# Reading a minibinder's interface with a plant NTF2 domain

The surface this binder covers is a patch of beta strands, bordered by loops and a stretch of helix, where leucines and phenylalanines lie among charged and polar neighbours. It belongs to an NTF2 domain-containing protein from green plants (Viridiplantae). All structures and effects on binding described here are a prediction model's estimates, not measurements.

The target sequence: MAQMDPDAVAKAFVEHYYSTFDNNRVGLAGLYQEASMLTFEGQKIQGSQNIVAKLTSLPFQQCKHNISTVDCQPSGPASGMLVFVSGNLQLAGEEHALKFSQMFHLMPTPQGSFYVFNDIFRLNYA

The starting design, a 93-residue minibinder: GVDFENVEFTDEGMRRLFRAVVRVLKRAAGSERALRRAFERFKRLAGEAFRRALRKARGDKKKLDQIADNFAFFMARLFRWYERIRAEARRRQ

Co-folded model of the target and the binder:
């Protein structure tokens, strides 16, 4: 992955993440680690295996994430990145896409890529 | 009316509840004020059904997660539908 344009890194990560989610959700396991945490609509899940099990158990099979905005900023001295995403989630067979927001806290890997250290997902309503 | 006492927190049960709620709300859609009141009532009743289901499933983590996930997607569907129909009701007033 490219070094050190945070916006380009964040955008590339977001595209890869949602493409993987939408096409092969089990493939997300490589983006999470044992220390990773997902908060999904207030439910806290820790660990790559548990997180992927959660995501594959959601009450839909096929979906498409359509991204509206991606914001990115450094998360501190450890070369981490905060990425905030807003967009729509189209579930197969549904008339209307659902609005969502998601925050990723990315940390670097030794291989020069990023993994998700923290993840917060919200369906936006109310 | 809509039956909030025997709600199944599964994909099929949530879609059935959604259709029932929408059917009733459509009858109120001729008035933005009446539509808003009915929506707020159903939002409260759905929340009560959700909390009852959580209490009945205590000690069963898999069931609790299922109930919570299904409720979250039900609410998102309902709010998304409400936003659209509210705009239409406003134009008719």
């Amino acid at each position: 992955m490219a070094q050190m344009d945070p916006d380009a890194v964040a955008k590339a990560f977001v595209e890869h993440y949602y493409s993987t989610f939408d096409n092969n959700r089990v493939g997300l396991a490589g983006l999470y680690q044992e220390a990773s945490m997902l908060t999904f609509e207030g439910q806290k899940i820790q660990g790559s295996q548990n997180i992927v099990a959660k995501l594959t158990s959601l009450p839909f099979q096929q979906c498409k994430h359509n991204i509206s905005t991606v914001d990115c900023q450094p998360s501190g001295p450890a070369s981490g990145m905060l990425v905030f995403v807003s967009g729509n989630l189209q579930l197969a067979g549904e008339e209307h896409a659902l609005k969502f927001s998601q925050m990723f806290h990315l940390m670097p890997t030794p291989q020069g890529s990023f993994y998700v250290f923290n993840d917060i997902f919200r369906l936006n309503y109310a | 009316g809509v039956d909030f006492e025997n709600v199944e927190f599964t994909d099929e049960g949530m879609r059935r509840l959604f259709r029932a709620v929408v059917r009733v709300l459509k009858r109120a859609a001729g008035s933005e004020r009446a539509l808003r009141r009915a929506f707020e009532r159903f939002k409260r009743l759905a929340g009560e059904a959700f909390r009852r289901a959580l209490r009945k499933a205590r000690g069963d983590k898999k069931k609790l997660d299922q109930i919570a996930d299904n409720f979250a997607f039900f609410m998102a569907r309902l709010f998304r539908w409400y936003e659209r129909i509210r705009a239409e009701a406003r134009r008719r007033q």

The binder meets the target mainly through its third helix, with some contact from its first. Each round edits the best design so far, called the reference, and is ranked against it.

## The middle of helix 3

Is the A76L/R77I variant predicted to strengthen or weaken binding? It is predicted to weaken it greatly. In the reference, binder Ala76 nestles against target Leu98, Leu123 and Tyr125, while binder Arg77 forms a salt bridge with target Glu94. The variant cannot be placed reliably on the target. Leucine may be too bulky for alanine's space, and isoleucine cannot pair with a charge, but this round does not separate the two effects.

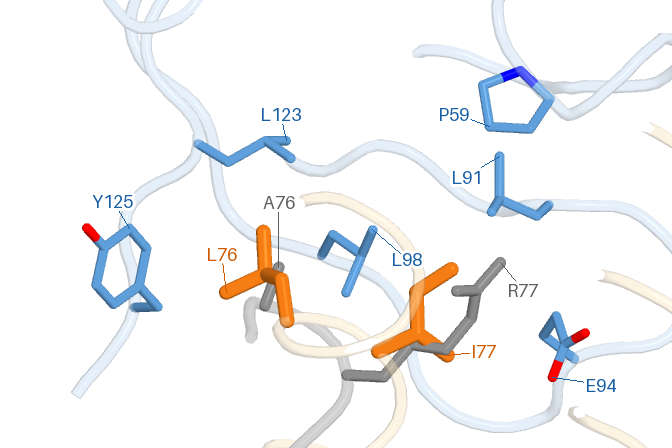
A76L/R77I, with old side chains in grey, new ones in orange and target residues in blue, including Glu94, Leu98, Leu123 and Tyr125. Throughout, dashed lines are the polar contacts of just the one model drawn; the text counts only contacts that most of the models share.

If the binder carried D69G, would its predicted binding get stronger? No, it would weaken instead. Binder Asp69 pairs with the positive charge of target Lys54 and rests against Leu58 and Pro59. Glycine only grazes target Phe40 and Lys54, and a distant salt bridge from binder Glu83 to target Lys99 also disappears. The lost side chain is a likely cause, and glycine's flexibility may loosen the helix too.

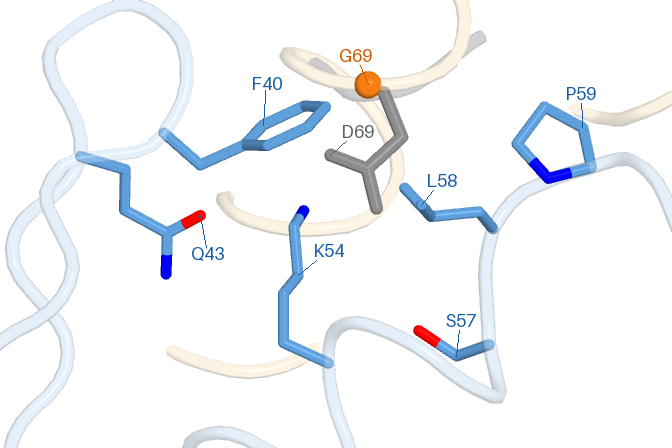
D69G beside target Phe40, Lys54, Leu58 and Pro59.

Is A72R/A76L expected to be a favourable change for binding? No, it is strongly unfavourable. Binder Ala72 lies against target Glu41, and Ala76 against the target's Leu98, Leu123 and Tyr125. An arginine could in principle pair with that glutamate, yet no trustworthy arrangement of the complex emerges. A76L now appears in two poor variants, which makes crowding there a reasonable suspicion, although neither tests it alone.

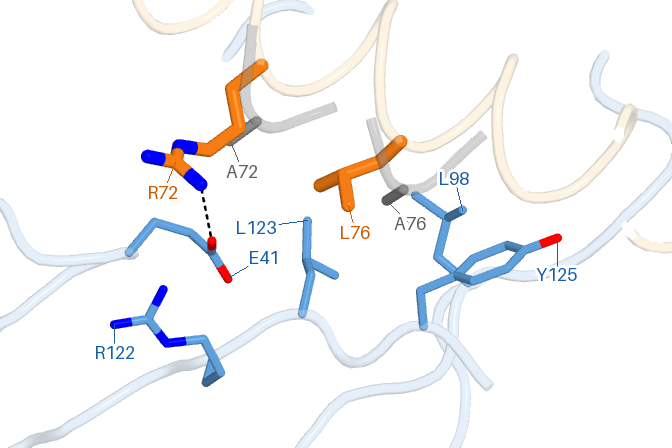
A72R/A76L with target Glu41, Leu98, Arg122, Leu123 and Tyr125.

Does the F73Y variant outperform the reference in predicted binding? No, it falls far short. Binder Phe73 sits in a hydrophobic pocket made of target Phe40, Pro59, Phe60, Leu91, Leu98 and Leu123. With tyrosine there, the binder's position becomes uncertain. The only addition is a hydroxyl group, which needs both room and a hydrogen-bond partner, and this greasy pocket probably offers neither.

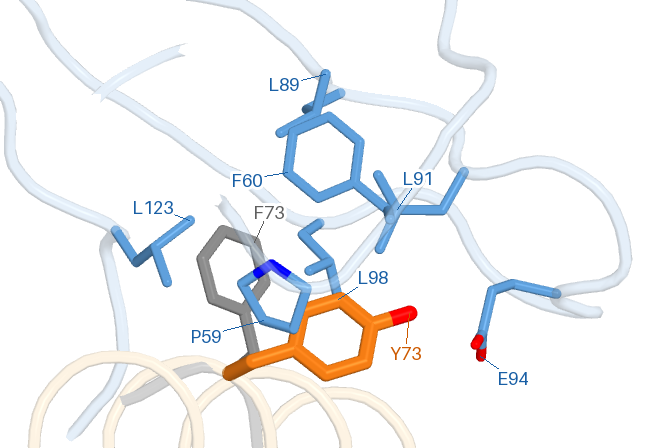
F73Y overlaid on the reference pose, among target Pro59, Phe60, Leu89, Leu91, Leu98 and Leu123.

Is A72Y predicted to strengthen or weaken binding? It is predicted to weaken it, so the starting design remains the reference. The tyrosine leans on target Glu41 as the alanine does, but binder Met75 loses its packing against target Tyr125, and binder Arg80 its packing against target His96. The larger ring may nudge the helix, costing contacts further along without finding a new partner.

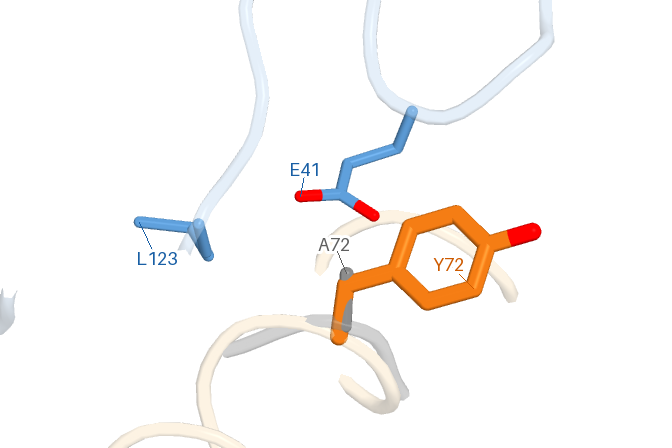
A72Y next to target Glu41 and Leu123.

## The edges of the site

If the binder carried D65S/F79H, would its modelled binding get stronger? Yes, much stronger, and this variant becomes the reference. Early in helix 3, binder Asp65 only brushes target Gln43 and Lys54, whereas serine hydrogen-bonds to both. Further along, binder His79 lies against target Tyr125 and Ala126, as the phenylalanine does. The new hydrogen bonds are the most visible difference, but the edits arrive together, so neither can claim the gain alone.

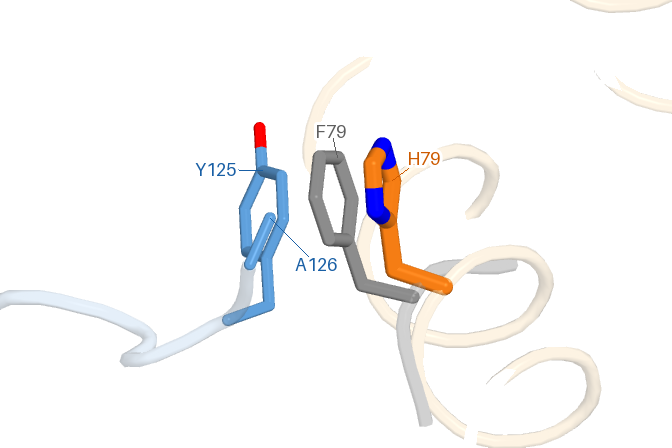
F79H beside target Tyr125 and Ala126.

Is D11P a favourable change for predicted binding? Yes, and it is carried forward. Binder position 11, at the start of helix 1, touches target Pro59 as either aspartate or proline, so the contacts do not explain the gain. Proline often suits the first turn of a helix, and its nonpolar ring may be a better neighbour for the target's proline than a charged group is.

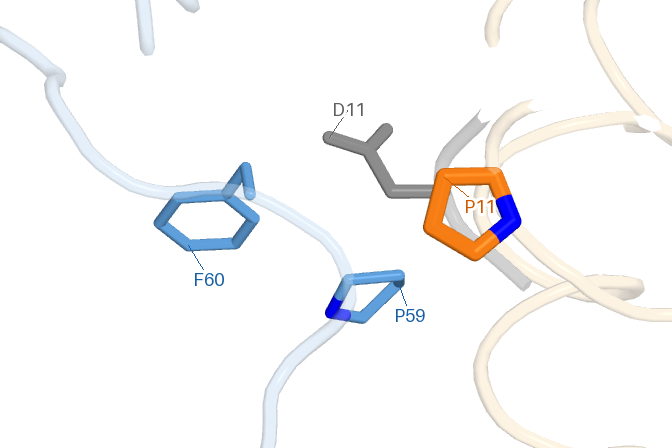
D11P near target Pro59 and Phe60.

Is the S65K variant expected to outperform the reference at binding? No, it underperforms by a wide margin. The hydrogen bonds from binder Ser65 to target Gln43 and Lys54 give way to a glancing contact with Gln43. Binder Asp69 also loses its packing against target Leu58, as does binder Ala72 against target Glu41. A long, positive side chain probably fits badly beside the target's own lysine, and may push this part of the helix away.

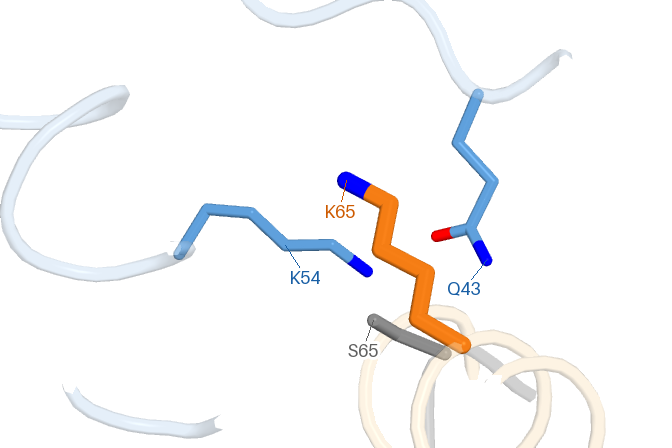
S65K with target Gln43 and Lys54.

Is M75R predicted to strengthen or weaken binding? Neither; predicted binding stays about the same, and the reference keeps methionine. Binder Met75, on helix 3, rests against target Tyr125. Arginine keeps that contact and adds a hydrogen bond to the same residue. Such a bond may be worth little at the edge of an interface, where water can satisfy the same groups.

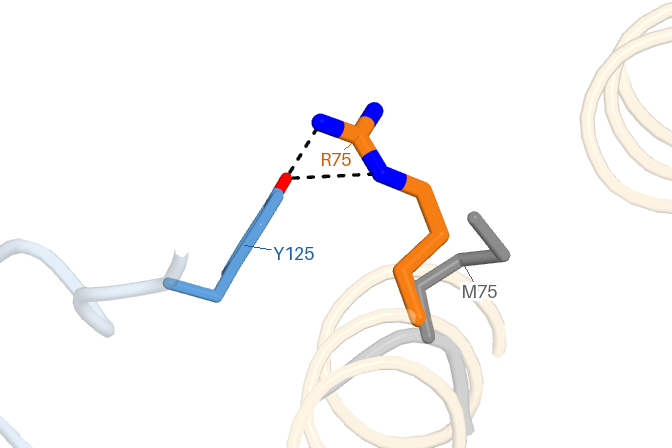
M75R beside target Tyr125.

## Facing the target's Glu94 to Ala97 loop

If the binder carried R77V, would its predicted binding get stronger? No, it would weaken sharply. Binder Arg77 lies along target Glu94 and pairs with its charge, while the valine variant yields no dependable bound structure. Valine is short, uncharged and less comfortable in a helix, any of which could matter. This suggests that losing Arg77 may also contribute to the result for A76L/R77I.

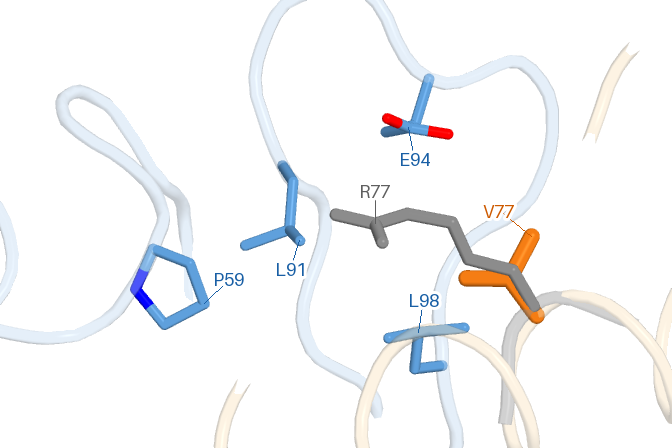
R77V overlaid on the reference pose, with target Pro59, Leu91, Glu94 and Leu98.

Is R84V expected to be favourable for binding? Yes, it is favourable, and it joins the reference. Late in helix 3, valine sits against target His96 just as arginine does, but the contacts around it change. Binder Trp81 now meets target Glu95 and His96, and binder Arg77 reaches target Leu98, while binder Arg80 gives up its hydrogen bond to the backbone of target Ala97. A compact nonpolar side chain may let the helix settle more snugly against this loop.

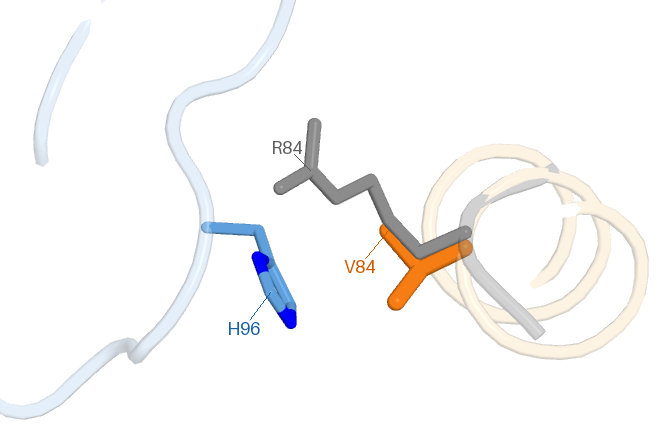
R84V next to target His96.

Does the V84I variant outperform the new reference in modelled binding? No, they perform alike, so valine stays. Isoleucine keeps the contact with target His96, and binder Arg80 comes close to the similarly charged target Lys99, with no clear net cost. Both residues are branched and nonpolar, and the position appears to tolerate the extra carbon without benefiting from it.

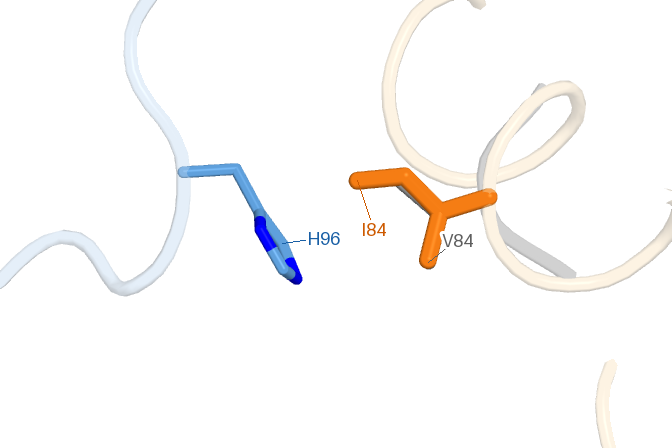
V84I next to target His96.

## Around the target's Tyr125

Is H79Y predicted to strengthen or weaken binding? Neither; the prediction hardly moves, and histidine is retained. In the current reference, binder His79 lies against target Tyr125, and tyrosine extends that contact to Ala126. Phenylalanine, histidine and tyrosine all reach this end of the target chain, where a little more ring surface seems to add nothing.

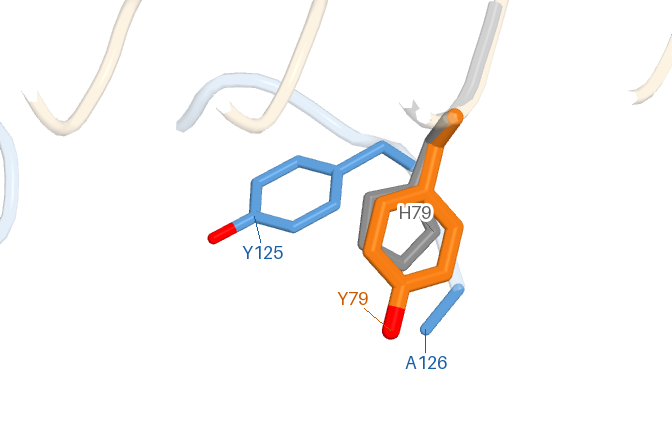
H79Y with target Tyr125 and Ala126.

If the binder carried M75W, would its computed binding get stronger? No, it would stay about the same, and the edit is set aside. By now binder Met75 only skims target Tyr125. Tryptophan presses against that residue and hydrogen-bonds to it, but binder Ala76 loses its own packing there. One contact may simply replace another, and as with M75R, an extra hydrogen bond brings no evident advantage.

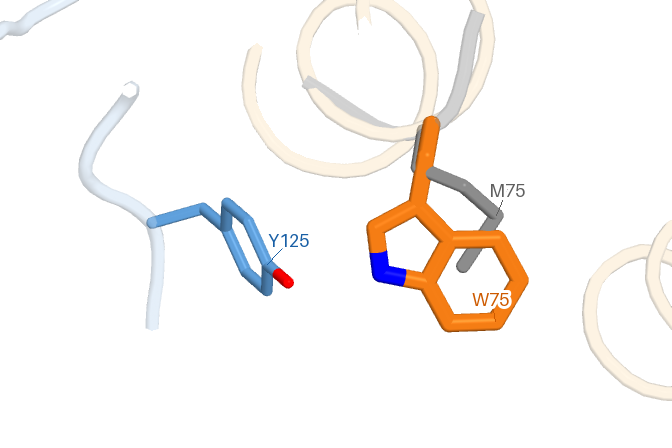
M75W beside target Tyr125.

## The target's loops and the binder's helix 1

Is R77Y a favourable change for predicted binding? No, it is highly unfavourable. Binder Arg77 contacts target Glu94 and Leu98. Tyrosine touches both and adds Leu91, but it cannot form the salt bridge. Elsewhere, binder Asp69 loses a hydrogen bond to target Gln43 and its packing against Leu58, and binder Ala72 loses its packing against target Glu41. Since a small and a large uncharged replacement both fare badly, arginine's charge and flexible reach probably matter more than bulk.

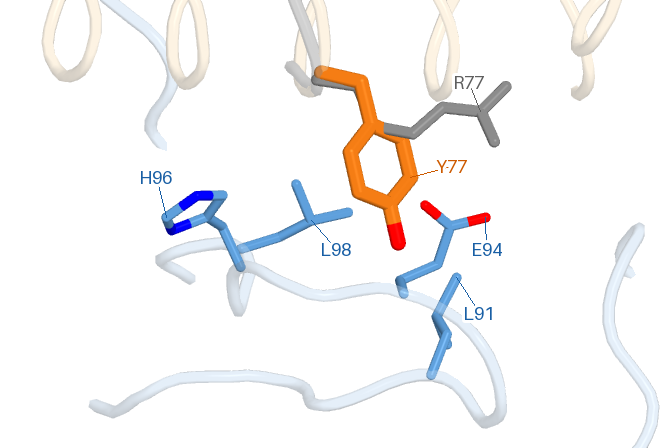
R77Y among target Leu91, Glu94, His96 and Leu98.

Is the K26R variant predicted to outperform the reference at binding? No, the two come out about level, and lysine stays. Binder position 26 lies on helix 1 and makes no consistent contact with the target as either residue. Exchanging one positive side chain for another away from the interface would be expected to do little.

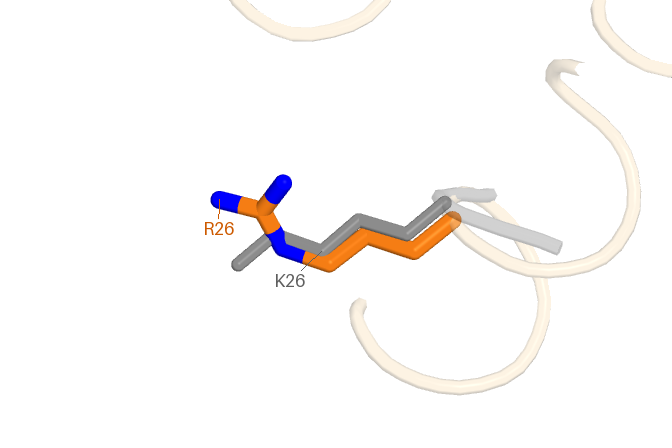
K26R, with no target residue near enough to be drawn.

Is the P11Y/V84Q variant predicted to strengthen or weaken binding? It is predicted to weaken it. Binder Pro11 rests on target Pro59, whereas tyrosine lies against Phe60. Binder Gln84 still touches target His96, but its neighbourhood partly returns to the arrangement seen with Arg84. Binder Arg80 regains its hydrogen bond to the backbone of target Ala97, while binder Arg77 and Trp81 lose their packing against target Leu98 and Glu95, respectively. That fits a preference for a nonpolar residue at 84, though either edit could be responsible.

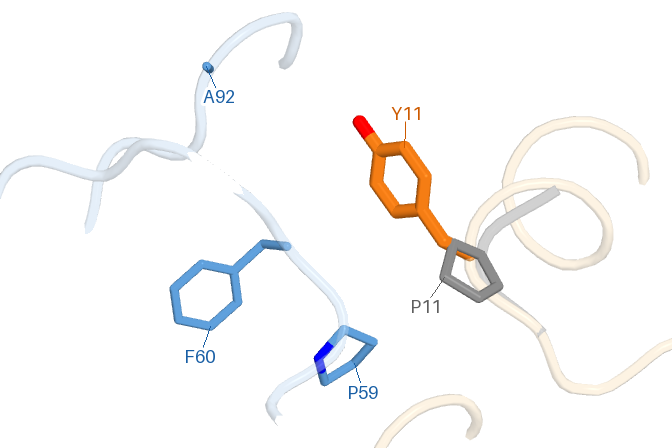
P11Y near target Pro59, Phe60 and Ala92.

## The whole interface

The best design overall carries D11P/D65S/F79H/R84V. It ranks far above the start, and its interface is predicted with confidence.

Its sequence: GVDFENVEFTPEGMRRLFRAVVRVLKRAAGSERALRRAFERFKRLAGEAFRRALRKARGDKKKLSQIADNFAFFMARLHRWYEVIRAEARRRQ

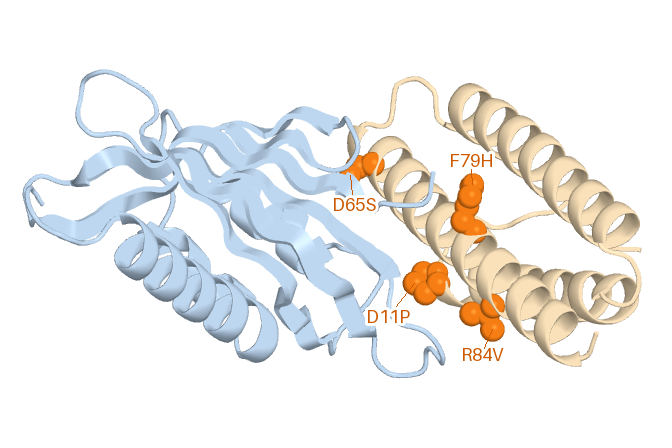
The final complex, with the target in pale blue, the binder in pale orange and the side chains that differ from the start as orange spheres.

The predictions favour a helix that lays a hydrophobic centre on this target and matches the polar groups around it. At that centre, binder Phe73 fills the pocket of leucines and phenylalanines, with small alanines at 72 and 76 alongside, although the evidence for Ala76 comes only from paired edits. On one flank, the preferred residues are serine at 65 and aspartate at 69, which engage target Gln43 and Lys54. On the other, arginine at 77 pairs with target Glu94.

Further out, the predictions favour proline at binder position 11 against target Pro59, and valine or isoleucine at 84 against target His96, with binder Trp81 nearby. Histidine and tyrosine serve about equally at 79, and positions 75 and 26 are indifferent to the edits tried. The changes to avoid are a hydroxyl on the ring at 73, an uncharged residue at 77, lysine at 65, glycine at 69, and bulk at 72 and probably 76. An added contact is not enough to improve predicted binding, especially when it disturbs others along the helix.